# Mutating a nanobody against a HicA family toxin

A tryptophan, the only one in the target, sits in a loop at the binding site, just after a helix that ends in an arginine and an aspartate. The target is an addiction module toxin of the HicA family, and the binder is a nanobody (VHH). All structures and outcomes here are predicted by a model, and none comes from an experiment.

Target sequence: MKLPRDLSGRQAVQGLCRDWGYRVVHQQGSHIILQTEEPKHQRLAVPDHTVLRIGTLSSILRAVSQHKGVDRDALLKTFR

Starting nanobody: DVQLVESGGGLVQPGGSLRLSCAASGRTSSLYSMGWFRQAPGKEREFIGAILLRRGIPYYALSEKGRFTISRDNSKNTLYLQMNSLRPEDTAVYYCAASKTPGLRNDSWVAYWGQGTLVTVSS

The predicted pose of the binder on its target:
């Protein structure tokens, strides 16, 4: 899977909240803190950067994919 | 106020294919996602996959290895599950499910269930 080089932290946050059951609980410095209760409690930190580094985006996708039990390609499509 | 009706279940030989349908009626505009679960006798109900209705994007359980494909017909409010290369362990009651909130992986997030359709895979 080829990751985009132009995805912002806020785009990722928007997709996660819109389609995957996360809500913003606060911002800690440069990181937006998301939380979900489904299927279990998870907190996730997303850097509020205008462009996410590829490694950071990959880590976010893996964490959400493993927690929500969905493939990463479908998840990435919802960030746009 | 939403009703889900599955159809297409039946007896199929190992290696065969089957397409399940789920017709949605009622206040379907309130739905965020629709998907499929299954339950074999004596086992917990397991998530197969779903589709995000607004985006039309399907997603599958991590354990799913590409034998099943989820699609929909927007004009008919119908969800499909195409099952290929069926095996005896796929024998289960298959349930259509829908959610009024984001996410559909866990039973507790399901707002509406169908009554189920039996798929039996046997030689």

Residues are numbered sequentially along each chain, not by an antibody scheme. Toxin residues are marked "target", and all others belong to the nanobody. Each variant is made from and compared with the parent sequence, meaning the best design up to that point.

## p.Ser108Arg

The mutation p.Ser108Arg comes out about level with the parent sequence in the prediction and is not kept. Ser108, in CDR3, only grazes target Glu38, and the arginine only grazes target Pro39. Although an acid lies nearby, the new positive charge forms no salt bridge, which may be why so little changes.

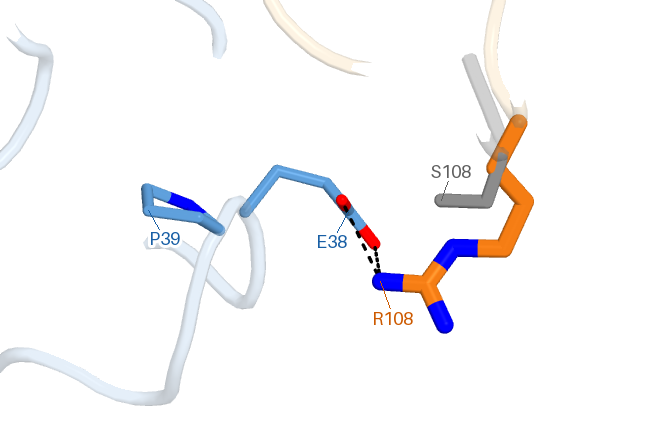
The p.Ser108Arg site, with the old side chain in gray, the new one in orange and target Glu38 and Pro39 in blue. Here and below, any dashes link polar atoms that lie close in one sampled model; some don't hold up in repeat predictions, and the text doesn't count them.

## p.Pro58Thr + p.Asn106Arg

Together, p.Pro58Thr + p.Asn106Arg have a negative predicted effect, and both are dropped. Position 58 in CDR2 brushes target Ala74 with either side chain. In CDR3, Asn106 lightly touches target Pro39, whereas the arginine finds no lasting partner. The clearer losses are elsewhere, as Ile57 stops packing against target Ala74 and Trp109 against target Glu38. Either mutation could be unsettling its neighbours, so neither can be blamed alone.

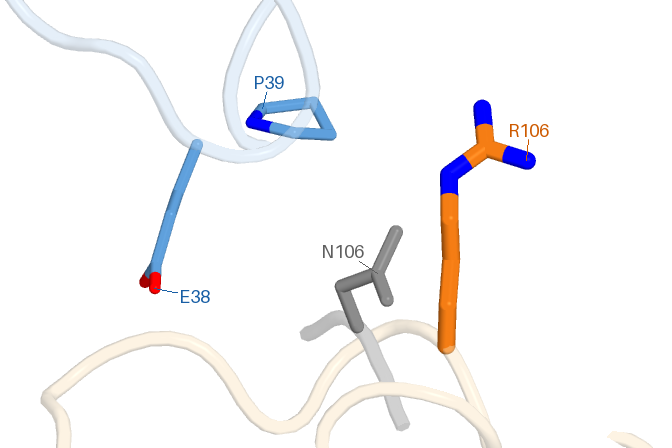
The p.Asn106Arg mutation beside target Glu38 and Pro39.

## p.Tyr59Pro

With p.Tyr59Pro, the design comes out far behind in the prediction, so the tyrosine stays. In the parent sequence, this CDR2 residue lies against target Trp20 and Val70, a hydrophobic pair well suited to an aromatic ring. The variant cannot be placed on the toxin with confidence. Proline removes both the aromatic ring and a backbone NH, so lost packing and a distorted backbone are each plausible causes.

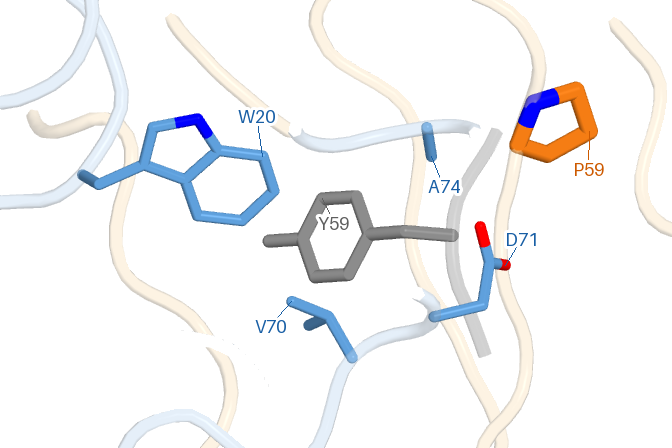
The p.Tyr59Pro variant laid onto the parent's pose, with target Trp20, Val70, Asp71 and Ala74.

## p.Thr101Arg

The predicted effect of p.Thr101Arg is positive, and the variant becomes the parent sequence. Thr101 in CDR3 has no consistent contact with the toxin, but the arginine forms a salt bridge with target Glu38. Its length and charge probably let it reach a loop acid that threonine cannot use.

Elsewhere, the backbone of framework Tyr60 gains hydrogen bonding to target Asp71, including a link between the main chains, while Leu52 loses its packing against target Trp20. The benefit may therefore come partly from a small shift in how the nanobody sits.

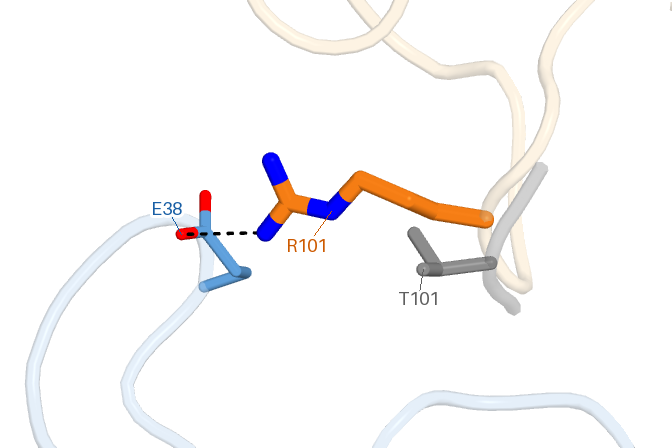
Position 101 in p.Thr101Arg, shown with target Glu38.

## p.Asn106Lys

The p.Asn106Lys variant falls behind in the prediction and is set aside. The lysine in CDR3 rests against target Pro39, which the asparagine only brushes, and Trp109 also settles against that proline. However, Tyr60 loses its main-chain hydrogen bond to the backbone of target Asp71. The extra packing seems not to make up for that loss.

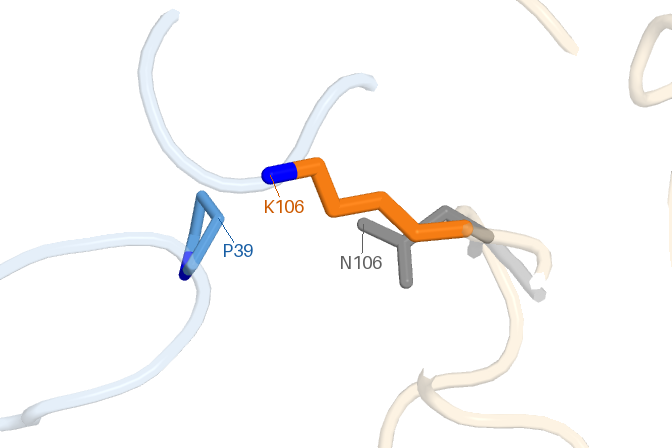
A close view of p.Asn106Lys and target Pro39.

## p.Arg55Tyr

For p.Arg55Tyr, the predicted effect is strongly negative, and the parent sequence stands. Arg55 in CDR2 forms a salt bridge with target Asp19, despite lying close to the positive charge of target Arg18. With tyrosine, no reliable binding arrangement emerges. A neutral, rigid ring would relieve the repulsion, but it presumably cannot replace arginine's flexible reach and charged tip.

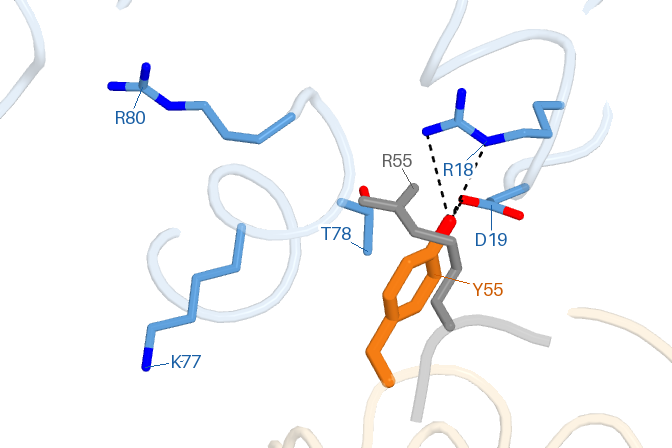
The p.Arg55Tyr mutation among target Arg18, Asp19, Lys77, Thr78 and Arg80.

## p.Arg55Lys

The mutation p.Arg55Lys leaves the design behind in the prediction and is not adopted. Lysine remains near the like charge of target Arg18 but lacks arginine's salt bridge to target Asp19. Neighbouring Arg54 pairs with that aspartate and leans on target Arg18, while the backbone-to-backbone bond between Tyr60 and target Asp71 disappears. Positive charge alone appears insufficient at position 55, perhaps because arginine's broad guanidinium group offers hydrogen-bond geometries that lysine's amine does not.

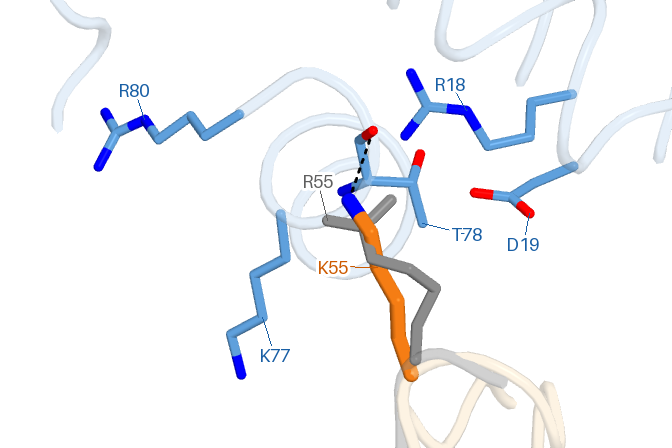
The p.Arg55Lys mutation with target Arg18, Asp19, Lys77, Thr78 and Arg80.

## p.Leu52Tyr + p.Arg101Lys

Combining p.Leu52Tyr + p.Arg101Lys puts the variant far behind in the prediction, and neither mutation is retained. In the parent sequence, Leu52 in CDR2 sits against target Asp19, and Arg101 pairs with target Glu38. The variant has no dependable placement from which to read new contacts. Tyrosine might crowd the interface, or lysine might reach the glutamate less well, but this pair cannot separate those explanations.

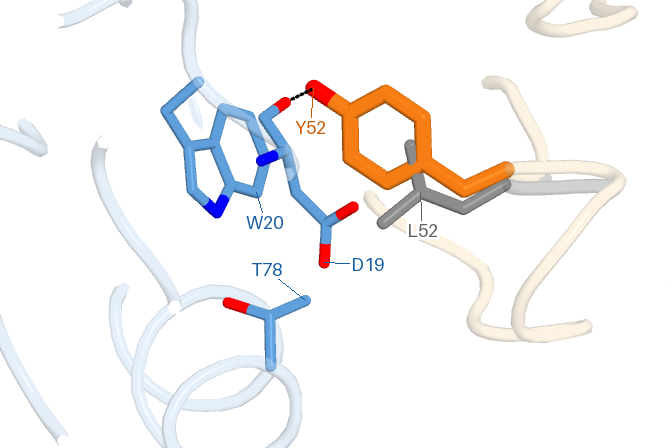
The p.Leu52Tyr site with target Asp19, Trp20 and Thr78.

## p.Leu52Val + p.Arg55Pro

The pair p.Leu52Val + p.Arg55Pro has a large negative predicted effect and is discarded. Both original CDR2 residues engage target Asp19, Leu52 by packing and Arg55 through a salt bridge. Once they are replaced, the nanobody's position on the toxin is uncertain. Valine is shorter than leucine, and proline removes the charge while constraining the loop, so either could contribute.

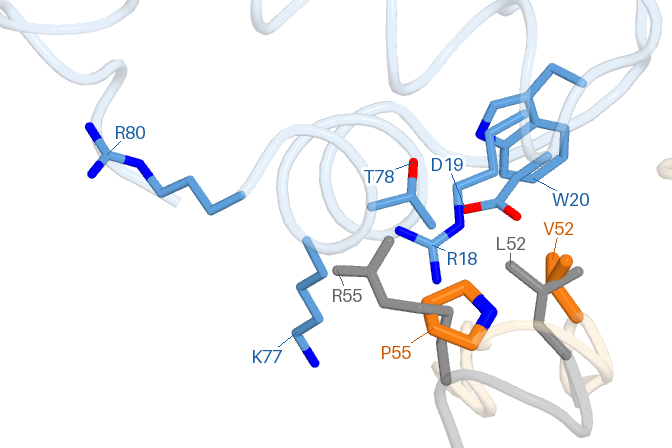
Both sites of p.Leu52Val + p.Arg55Pro, with target residues including Arg18, Asp19, Trp20 and Lys77.

## p.Leu52Tyr + p.Arg55Glu

The variant carrying p.Leu52Tyr + p.Arg55Glu comes out far behind in the prediction, leaving the parent sequence unchanged. The packing and salt bridge at target Asp19 give way to a complex that cannot be modelled confidently. Glutamate could in principle attract target Arg18, but it would also face the negative charge of target Asp19. That repulsion is one possible cause, and the added bulk at position 52 is another.

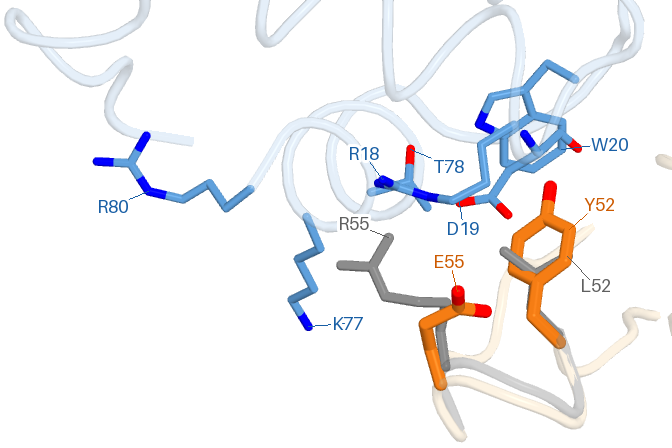
The p.Leu52Tyr + p.Arg55Glu variant laid onto the parent's pose, with target residues including Arg18, Asp19, Trp20 and Lys77.

## p.Gly103Val

The predicted effect of p.Gly103Val is roughly neutral, and glycine is retained. Gly103 in CDR3 makes only glancing contact with target Asp19, whereas valine packs against target Trp20 and Lys68. The contacts do not explain why this brings no gain, though giving up glycine's backbone freedom might offset the added packing.

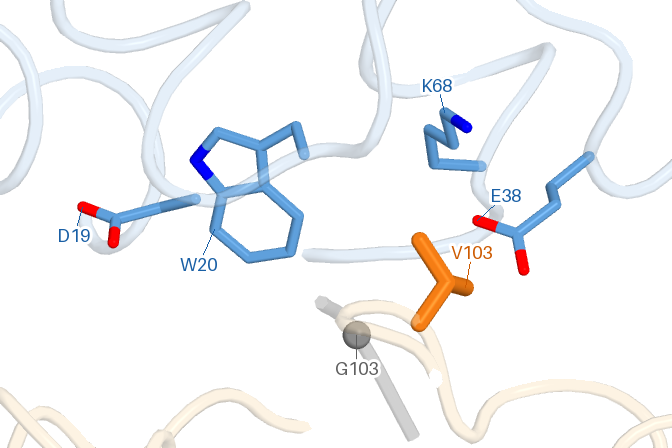
The p.Gly103Val mutation amid target Asp19, Trp20, Glu38 and Lys68.

## p.Leu52Lys

In the prediction, p.Leu52Lys lands far behind the parent sequence and goes no further. Leucine lies against target Asp19, but the lysine variant yields no trustworthy pose. A nearby aspartate is thus no guarantee that a positive residue will help. Position 52 may be a snug packing site, where stripping water from a charged group costs more than an ion pair could return.

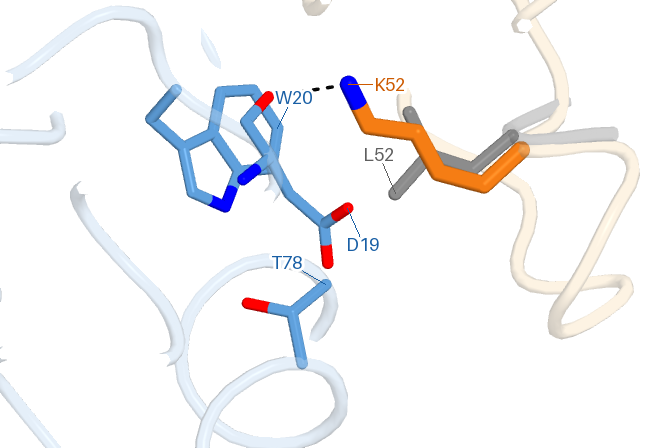
Position 52 in p.Leu52Lys, alongside target Asp19, Trp20 and Thr78.

## p.Pro102Lys

With p.Pro102Lys, the prediction is essentially unchanged, so the parent sequence keeps its proline. Pro102 in CDR3 rests against target Asp19 and Trp20. Lysine instead lies along target Arg18 and Asp19 and hydrogen-bonds to the backbone of target Cys17 and Arg18. Carbonyls at the end of a helix are natural partners for its amine, and these bonds may roughly balance the lost contact with the tryptophan.

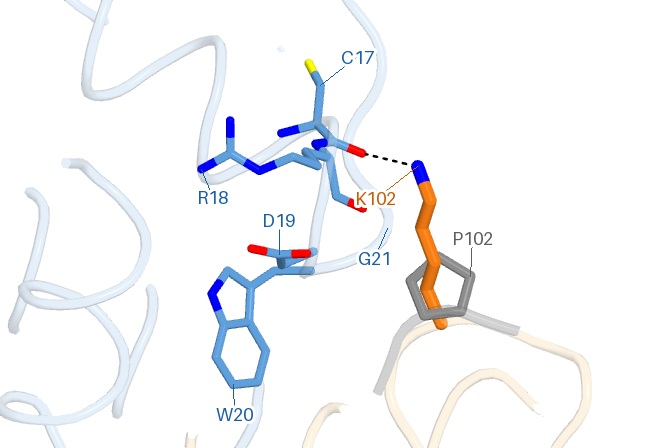
The p.Pro102Lys mutation and the target stretch from Cys17 to Gly21.

## p.Arg55Val

The mutation p.Arg55Val has a strongly negative predicted effect and is not carried forward. Where arginine forms a salt bridge with target Asp19, valine makes no sustained contact, probably because it is short and nonpolar. Leu52 gains packing against target Trp20, and Arg54 engages target Arg18 and Asp19, but Tyr60 loses its bond to the backbone of target Asp71. As with lysine at position 55, a salt bridge from Arg54 seems a poor substitute for what Arg55 provides.

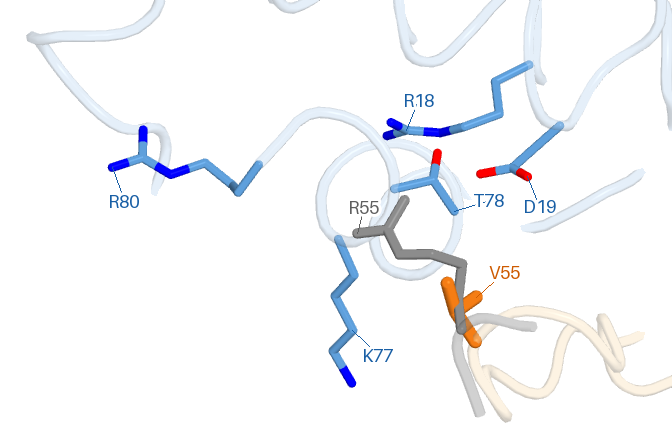
A close view of p.Arg55Val with target Arg18, Asp19, Lys77, Thr78 and Arg80.

## p.Tyr32Lys

The p.Tyr32Lys variant comes out ahead in the prediction and becomes the parent sequence, with Arg101 still in place. Tyr32 in CDR1 just skims target Arg18, and the lysine has no regular contact with the toxin. Meanwhile, Arg105 loses its packing against target Gly69 and comes near the like charge of target Lys68. None of this is obviously favourable, so the contacts leave the improvement unexplained.

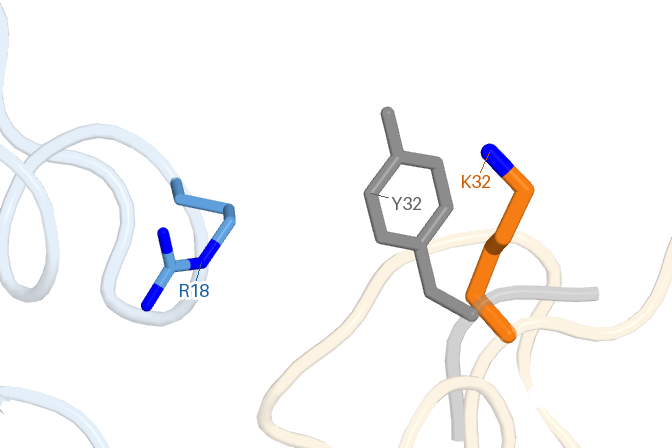
The p.Tyr32Lys site together with target Arg18.

## p.Arg54Asn + p.Trp109Gln

For p.Arg54Asn + p.Trp109Gln, the predicted effect is positive, and both mutations enter the parent sequence. Arg54 in CDR2 has a mixed role, forming a salt bridge with target Asp19 while pressing against the positively charged target Arg18. Asparagine gives up both and only grazes the aspartate. In CDR3, the packing of Trp109 against target Glu38 dwindles to a light touch from glutamine.

Arg105 also loses its contact with the like-charged target Lys68 and gains a hydrogen bond to the backbone of target Gly69. Less repulsion between positive charges could explain the gain, but neither mutation is tested alone, so the credit cannot be divided.

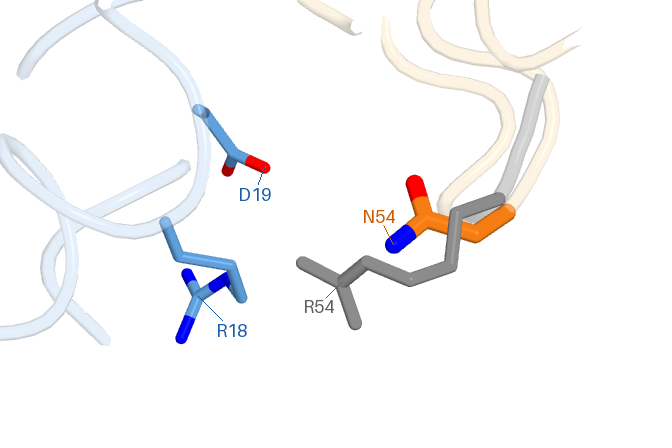
The p.Arg54Asn mutation next to target Arg18 and Asp19.

## p.Tyr32Lys + p.Arg54Asn + p.Thr101Arg + p.Trp109Gln

The best design overall carries these four mutations. It comes out far ahead of the starting nanobody in the prediction, and its interface is modelled with confidence.

Final sequence: DVQLVESGGGLVQPGGSLRLSCAASGRTSSLKSMGWFRQAPGKEREFIGAILLNRGIPYYALSEKGRFTISRDNSKNTLYLQMNSLRPEDTAVYYCAASKRPGLRNDSQVAYWGQGTLVTVSS

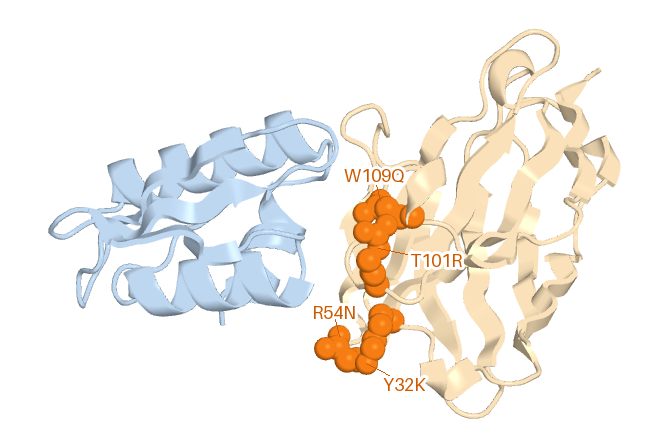
The whole final complex, with the target in pale blue, the nanobody in pale orange and the side chains that differ from the start as orange spheres.

## What this target wants from a binder

The predictions favour an interface built on CDR2 and the adjoining framework. Aromatic Tyr59 covers target Trp20 and Val70, while the Tyr60 backbone hydrogen-bonds to target Asp71. Aliphatic side chains supply further packing, with Leu52 against target Asp19, Ile57 against target Ala74, Lys77 and Thr78, and Leu62 against target Gly69 and Val70. Positions 57, 60 and 62 are never mutated, so their importance is inferred from contacts alone.

Arginine is preferred at position 55 over every alternative tried. It pairs with target Asp19 in earlier designs and bonds to the backbone of target Lys77 in the final one, so its value probably goes beyond one salt bridge. In CDR3, arginine is favoured over threonine at position 101, although its bridge to target Glu38 is not among the final contacts. Arg105 holds the target loop at Gly69 and Val70, while positions 102, 103 and 108 each tolerate the one replacement tried.

The predictions argue against proline at 59, lysine at 52, replacing Arg55, and changes that loosen the backbone pairing with target Asp71. They also suggest placing positive charge selectively, because the acids of this site share the surface with target Arg18 and Lys68.